# Designing a minibinder for a UPF0166 protein

The target is a UPF0166 protein from Nitrosomonadales, or possibly one domain of it.

Target sequence: MNALTFYVDEKLHHEGKPFYEWLLDEARELGVRGGSVFRAIEGFGRHGRLHDEKFFELAGELAVKVEFILDDKLAEQLLQRVKAQNMEVFYTRHAVESGIL

Starting binder sequence: SSFSSANEWFLGFNPGGELIELVLDFEKKTAKLLVNGELVREVEFEIKDDVITLRPEKSPFTEEEKKILSFFEKKAFKAYKQKGKNLFFIFVN

Predicted structure:
């Protein structure tokens, strides 16, 4: 399983909707079981951990995070759909273990 | 190929129909730069105070490599680890 996260401008639109909504729709079409949208500044003091404000000022831009937990095939398919849009989209992914106790 | 290592994090972006990825191996402390899945550069990195610093050792980064890596430096992001949250910034020397 992978945790795949897209960091997108909240005001970015694609095909007449917010891009984060487009991502959710594409993932659902592929059979991804769920996704979550988070605002990057959701109140936890991200800037309060930085000593060198000049070094980190470029990192302070607002972003919406769209997170999916999905297998390798679905992650690759979703990334290929985003690649096909010819847009500059930042993402991260890493292996996770997931389950329900 | 596919992402398969539990110790690896992929940071990526997709400019103009290319897939550019920086693959961080937190066990080996190595960073691999991939363009469309092909390895372009591998370097070691250090972590200090939630800052990742790439160490090009004997081969300084080319101007093209610096352009690509500067994109990752500009992006604000939080990487979720199983152990906790980290703020990752990539400092290019």
């Amino acid at each position: 399983m992978n945790a795949l996260t897209f960091y997108v401008d909240e005001k970015l639109h694609h095909e007449g909707k917010p891009f984060y909504e487009w991502l959710l729709d594409e993932a659902r079409e592929l059979g991804v079981r769920g996704g979550s949208v988070f605002r990057a500044i959701e109140g936890f003091g991200r800037h309060g951990r930085l000593h060198d404000e000049k070094f980190f000022e470029l990192a302070g831009e607002l972003a919406v995070k769209v997170e999916f937990i999905l297998d390798d095939k679905l992650a690759e398919q979703l990334l290929q759909r985003v690649k096909a849009q010819n847009m500059e989209v930042f993402y991260t992914r890493h292996a996770v273990e997931s389950g329900i106790l | 190929s596919s992402f398969s290592s539990a110790n690896e994090w992929f940071l990526g972006f997709n400019p103009g129909g290319e897939l550019i990825e920086l693959v961080l191996d937190f066990e080996k402390k190595t960073a691999k730069l991939l363009v469309n899945g092909e390895l372009v550069r591998e370097v070691e990195f250090e972590i200090k105070d939630d800052v990742i610093t790439l160490r090009p050792e004997k081969s300084p980064f080319t101007e093209e490599e610096k352009k690509i890596l500067s994109f990752f430096e500009k992006k604000a992001f939080k990487a979720y680890k199983q152990k906790g949250k980290n703020l990752f910034f990539i400092f290019v020397n």

All structures here, and the effect of each mutation on binding, are computed predictions rather than measurements.

## The binder's first strand and flanking contacts

What does N14T, in the binder's first strand, do to the starting design?

Result: The mutation is predicted to weaken binding greatly. Binder Asn14 rests against Lys83 in a target helix, but the threonine variant cannot be placed reliably on the target, so its contacts offer no explanation. The starting design remains the template, meaning the best design so far, on which each new variant is built.

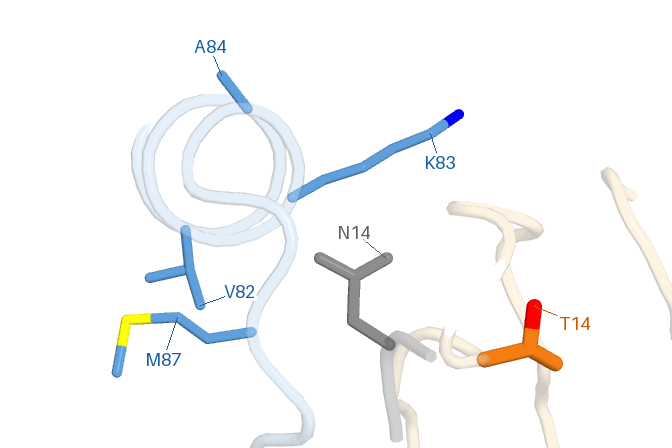
N14T overlaid on the earlier pose near target Val82, Lys83, Ala84 and Met87, with the old side chain gray, the new one orange and target residues blue. In every panel, a dashed line is a polar contact in that particular model; the text follows the consensus of the predictions, so the two can differ.

How does K78R, in a binder loop, compare with the template?

Result: Predicted binding is essentially unchanged, so Lys78 stays. The lysine makes a backbone hydrogen bond to target Tyr7 and lies against target Phe44, whereas arginine sits near the like charge of target Lys65. Binder Tyr80 gains contact with target His94 while binder Phe77 loses target Phe90, so gains and losses may offset each other.

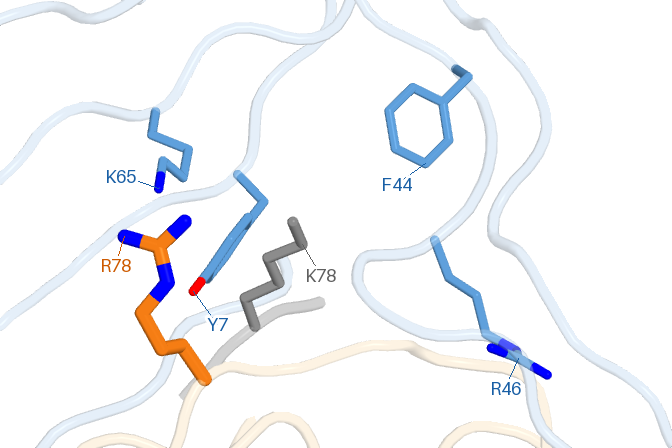
K78R with target Tyr7, Phe44, Arg46 and Lys65.

What happens when F71Y adds a hydroxyl group in the binder's helix?

Result: No clear change in binding is predicted, and the mutation is not kept. Binder Phe71 only grazes target Glu88 and Phe90. Tyrosine settles against Glu88 as the pose shifts, but this closer contact brings no evident benefit.

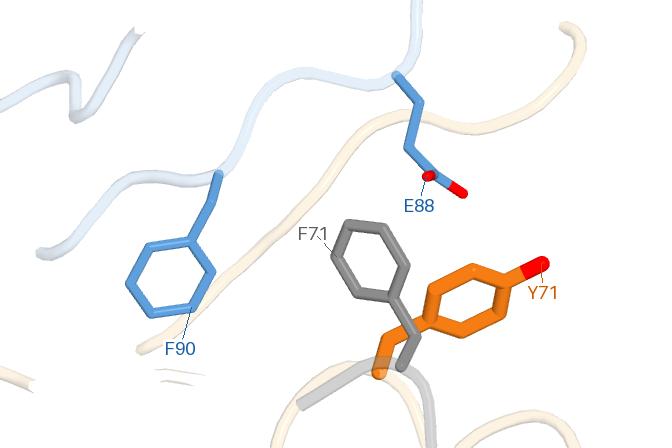
F71Y with target Glu88 and Phe90.

How does the binder's first strand respond to N14L?

Result: Leucine is predicted to weaken binding sharply, and Asn14 stays. It replaces the polar amide beside target Lys83 with a hydrophobic group of similar size. The variant has no dependable pose, so it is unclear whether shape or lost polarity is responsible.

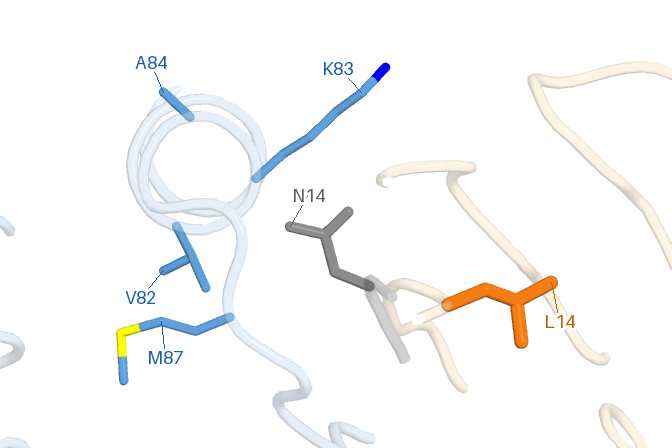
N14L overlaid on the earlier pose near target Val82, Lys83, Ala84 and Met87.

What does P15K do, one position along the same strand?

Result: This mutation is predicted to strengthen binding, and the variant becomes the template. Binder Pro15 hardly reaches target Glu88, whereas lysine forms a salt bridge with that loop residue. The charge pairing is a plausible source of the gain. Replacing proline also restores a backbone NH and relaxes the backbone's geometry, which may help the strand fit.

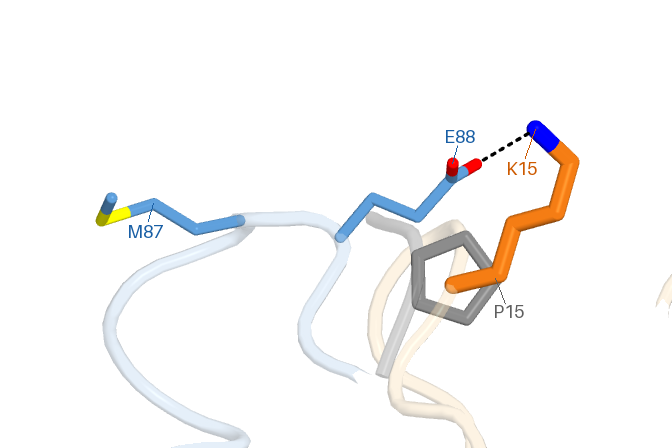
P15K with target Met87 and Glu88.

## The binder's second strand and its loops

What follows when E21K reverses a charge in the binder's second strand?

Result: The reversal is predicted to weaken binding and is dropped. Binder Glu21 lies against target Tyr91, hydrogen-bonds to it and forms a salt bridge with target Arg93. Lysine only skims Tyr91 and cannot pair with a positive arginine, which probably explains the decline.

The pose also shifts. Binder Ala79, Lys81 and Gln82 reach target Tyr7, Leu58 and Ala63, respectively. These gains do not make up for the losses, which include binder Phe3 against target Asp72, binder Phe10 against target Arg93, and the hydrogen bond from binder Asn14 to the backbone of target Met87.

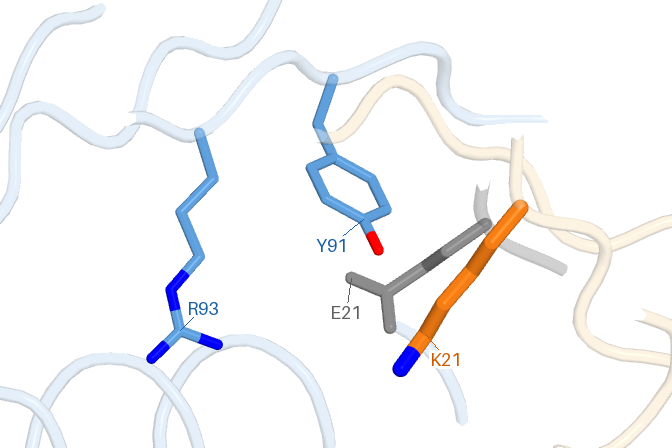
E21K with target Tyr91 and Arg93.

How does E18W, also in the second strand, fare?

Result: Tryptophan is predicted to weaken binding, so Glu18 is retained. The glutamate lightly touches target Lys83, while the tryptophan finds no stable contact in a shifted pose. Losing a negative charge near that lysine may matter, although so light a contact leaves the reason uncertain.

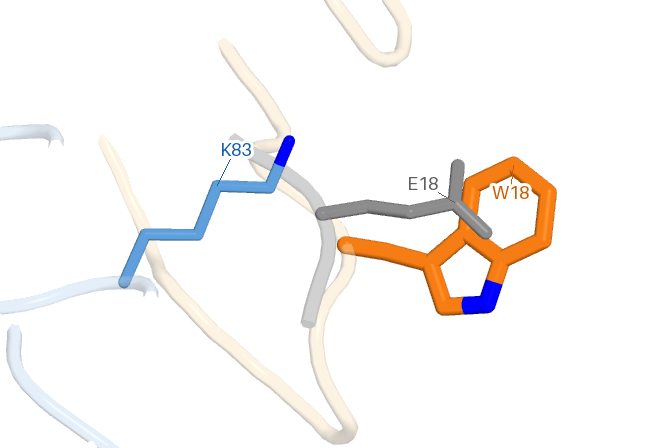
E18W with target Lys83.

What is the effect of enlarging a binder loop residue with F77W?

Result: The variant is predicted to bind about as well as the template and is not adopted. Binder Phe77 leans on target Phe90, but tryptophan has no lasting partner. As the pose moves, binder Phe71 meets target Glu88, binder Ala79 meets target Tyr7, and binder Gln82 hydrogen-bonds to the backbone of target Ala63. Binder Phe3 leaves target Asp72. These outlying contacts appear to be exchangeable at little cost.

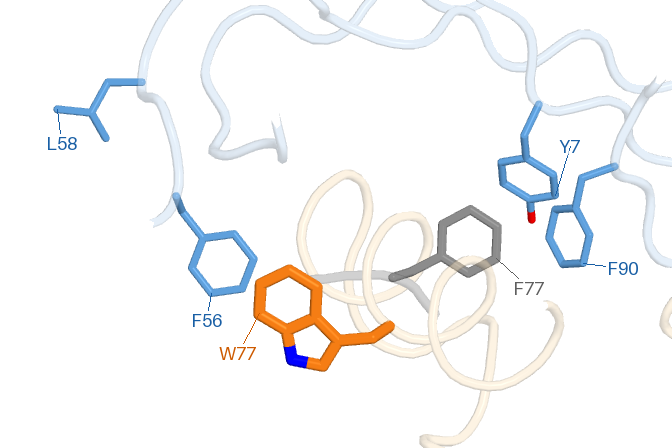
F77W with target Tyr7, Phe56, Leu58 and Phe90.

What does S1Q do at the binder's N-terminus?

Result: It leaves predicted binding much as it is, and Ser1 stays. The pose shifts, but neither serine nor glutamine holds a contact with the target, consistent with a position outside the interface.

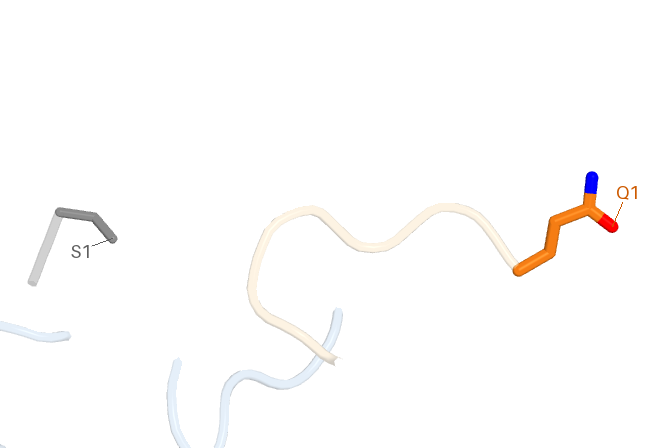
S1Q with the old binder overlaid on the new pose and no target residue close enough to draw.

## Along the target's Val89 to Arg93 strand

What happens when F13L replaces an aromatic ring in the binder's first strand?

Result: The predicted effect on binding is negligible, so Phe13 remains. In this template, the phenylalanine brushes target Val89, Phe90 and Tyr91, while leucine nestles against target Glu88 and Phe90. The ring itself seems dispensable when another hydrophobic side chain takes its place.

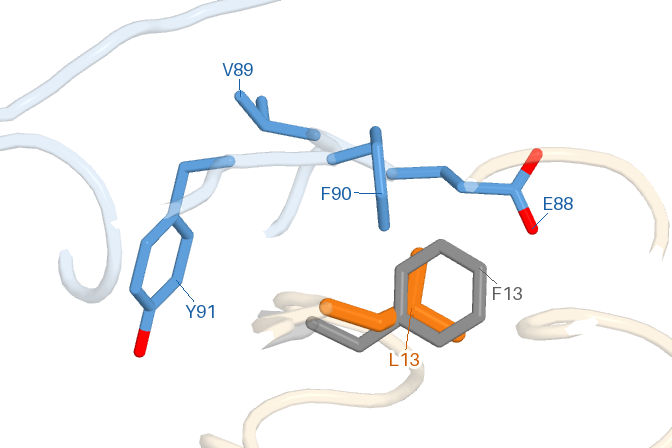
F13L with target Glu88, Val89, Phe90 and Tyr91.

How does shortening a second-strand side chain with E21A affect the binder?

Result: Alanine is predicted to weaken binding severely and is discarded. No convincing pose emerges. A methyl group can supply neither the hydrogen bond to target Tyr91 nor the salt bridge to target Arg93, and offers little surface for packing, so the loss of glutamate's interactions is a likely cause.

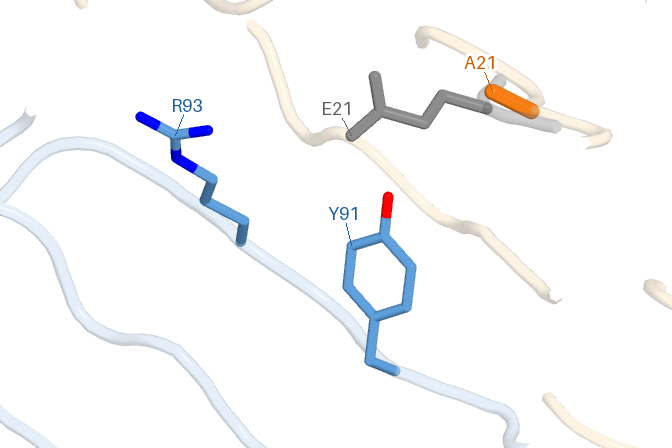
E21A with target Tyr91 and Arg93.

What does K75W change in the loop after the binder's helix?

Result: Binding is predicted to stay about level, and the template keeps Lys75. Both lysine and tryptophan lie against target Phe90, though the pose shifts. Lysine's hydrocarbon stem may already provide what this contact needs, leaving little for an aromatic ring to add.

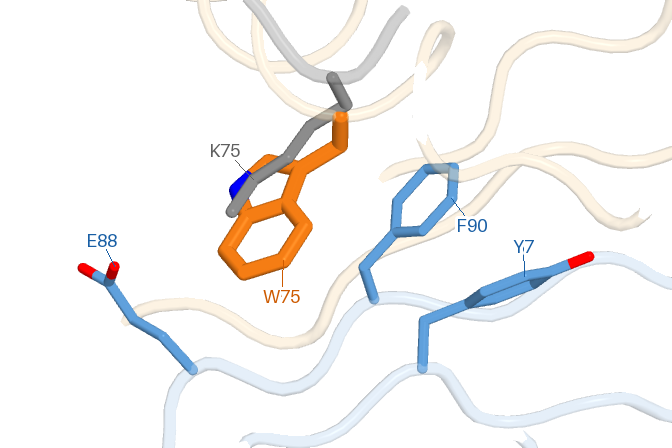
K75W with target Tyr7, Glu88 and Phe90.

How does N14W fare in the binder's first strand?

Result: This variant is predicted to weaken binding markedly and is set aside. In the current template, binder Asn14 rests on target Lys83, hydrogen-bonds to the backbone of target Met87 and pairs backbone to backbone with target Val89. Tryptophan keeps only the Lys83 contact.

In the shifted pose, binder Glu21 also loses its packing on target Tyr91 and its salt bridge to target Arg93, and binder Phe3 parts from target Asp72. The bulky ring probably prevents the strand from seating closely, with effects that spread across the interface.

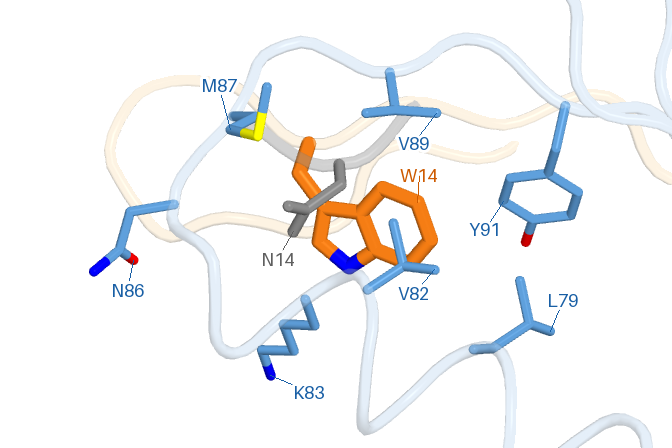
N14W with target Leu79, Val82, Lys83, Asn86, Met87, Val89 and Tyr91.

What does E21V do in the binder's second strand?

Result: Valine is predicted to weaken binding, so Glu21 stays. It makes only glancing contact with target Tyr91, without the hydrogen bond or the salt bridge to target Arg93. The pose moves, separating binder Phe3 from target Asp72 and breaking the bond from binder Asn14 to the backbone of target Met87. Lysine, alanine and valine all lack glutamate's carboxylate, a likely shared cause, although the contacts do not explain why alanine fares worst.

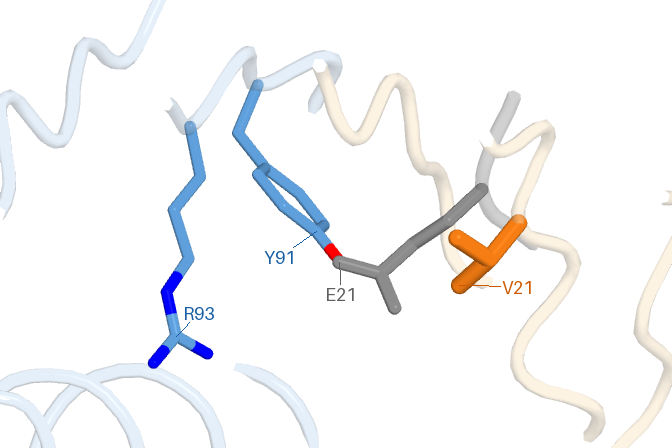
E21V with target Tyr91 and Arg93.

What does N14T do in the binder that now carries Lys15?

Result: Here the mutation is predicted to strengthen binding greatly, and the variant becomes the template. Threonine preserves asparagine's contact with target Lys83, its hydrogen bond to the Met87 backbone and its backbone pairing with Val89. It adds packing against target Val82 and a further hydrogen bond to the Val89 backbone. As the pose adjusts, binder Leu19 also reaches target Leu79.

Threonine suits strands and offers both a hydroxyl for backbone bonding and a methyl for packing. Yet the same mutation is predicted to weaken binding greatly beside binder Pro15, so this chemistry cannot be the whole explanation. The two backgrounds differ only at position 15, suggesting that replacing proline with lysine lets threonine take up a useful position.

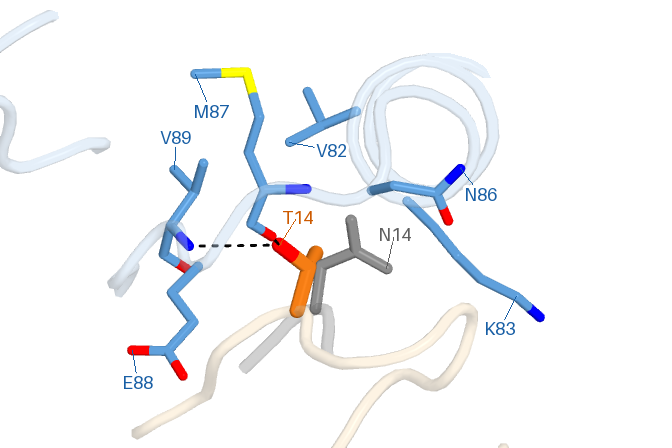
N14T with target Val82, Lys83, Asn86, Met87, Glu88 and Val89.

## Around target Phe90, Arg93 and nearby surfaces

How does the binder respond to a loop charge reversal, K75E?

Result: Little difference in binding is predicted, and Lys75 is kept. Glutamate rests on target Phe90 just as lysine does. The shifted pose brings binder Ala79 to target Tyr7 and binder Phe89 to target Leu50, without clear benefit. Since lysine, tryptophan and glutamate all serve, this contact seems indifferent to charge.

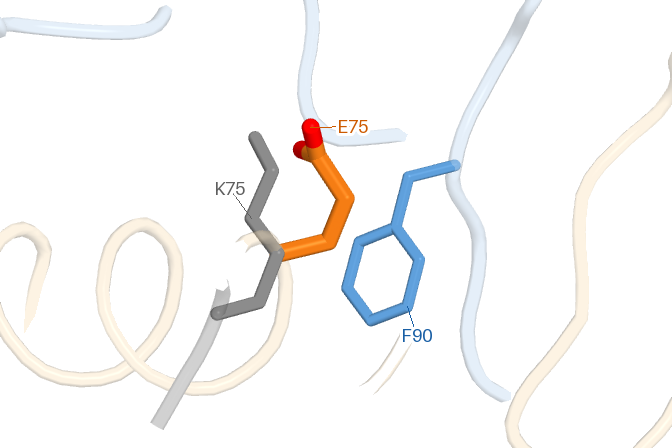
K75E with target Phe90.

What is the effect of F10Y in the binder's first strand?

Result: Predicted binding holds steady, and Phe10 remains. Despite a shift in pose, both residues lie against target Arg93 and form a backbone-to-backbone hydrogen bond with it. The shared ring and backbone apparently do the work, and the hydroxyl finds no additional partner.

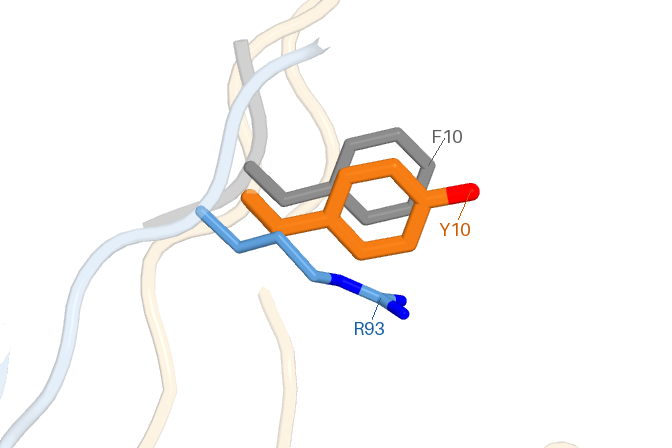
F10Y with target Arg93.

What happens when I90Q makes a residue near the binder's C-terminus polar?

Result: The mutation is predicted to be roughly neutral for binding and is not carried forward. The pose shifts, but neither isoleucine nor glutamine engages the target consistently, so there is no direct interaction to gain or lose.

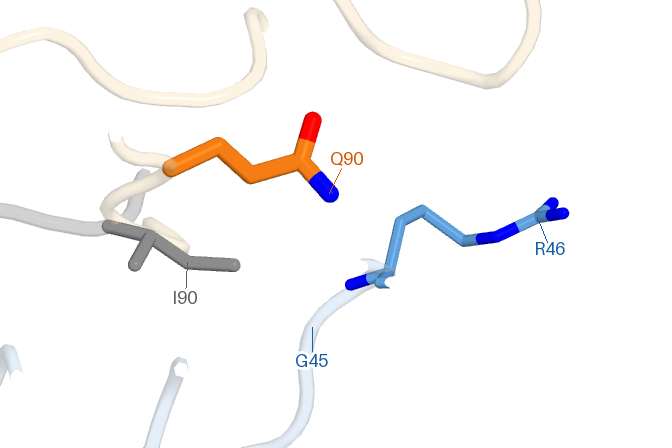
I90Q with the old binder overlaid on the new pose, near target Gly45 and Arg46.

How does F13K, in the binder's first strand, compare with the template?

Result: Lysine is predicted to weaken binding drastically, so Phe13 stays. The phenylalanine only lightly touches target Val89, Phe90 and Tyr91, and the variant has no trustworthy pose, so the contacts do not explain a loss this large. Leucine is tolerated in the earlier template, which suggests that this position needs hydrophobic character, perhaps to support the binder's own strand.

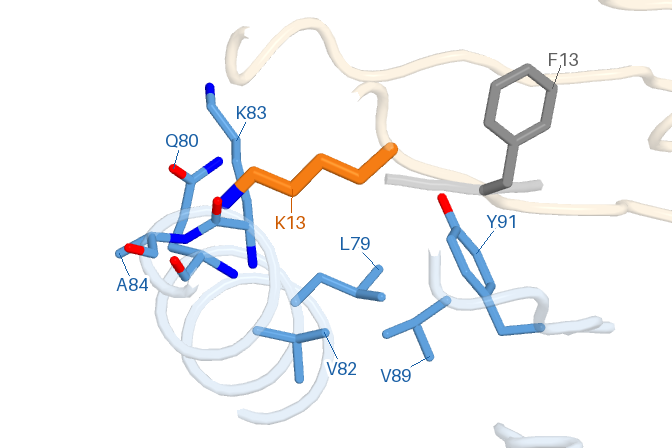
F13K overlaid on the earlier pose near target Leu79, Gln80, Val82, Lys83, Ala84, Val89 and Tyr91.

## The whole interface

The best design carries P15K and N14T. It has a confidently modelled interface and is predicted to bind much more strongly than the starting design.

Final binder sequence: SSFSSANEWFLGFTKGGELIELVLDFEKKTAKLLVNGELVREVEFEIKDDVITLRPEKSPFTEEEKKILSFFEKKAFKAYKQKGKNLFFIFVN

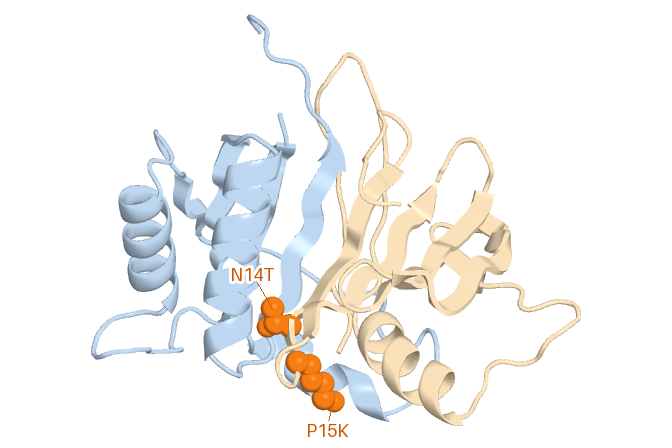
The final complex, with the target pale blue, the binder pale orange and the side chains that differ from the start shown as orange spheres.

The predictions favor a binder strand that pairs with the target's strand, with binder residues 10, 12 and 14 making backbone hydrogen bonds to target Arg93, Tyr91 and Val89. Hydrophobic side chains surround this pairing. Binder Trp9 covers target Thr92 and His94, binder Leu11 meets target Phe90 and Thr92, and binder Leu19 lies against target Leu79, Lys83 and Tyr91. Binder Asn36 adds a hydrogen bond to target Lys83. These four binder residues are untested by mutation.

The clearest predicted preferences are for a small, polar threonine at binder position 14 together with lysine at 15, which pairs with target Glu88, and for glutamate at 21, facing target Tyr91 and Arg93. Position 13 appears to need a hydrophobic side chain, and position 10 accepts phenylalanine or tyrosine. Position 75 tolerates varied side chains against target Phe90, while the mutations tried at 1, 71, 77, 78 and 90 make little difference.

The predictions disfavor lysine at binder position 13, tryptophan at 14 or 18, and replacing the carboxylate at 21. They also disfavor leucine or threonine at 14 while proline remains at 15, so those neighboring positions are best chosen together.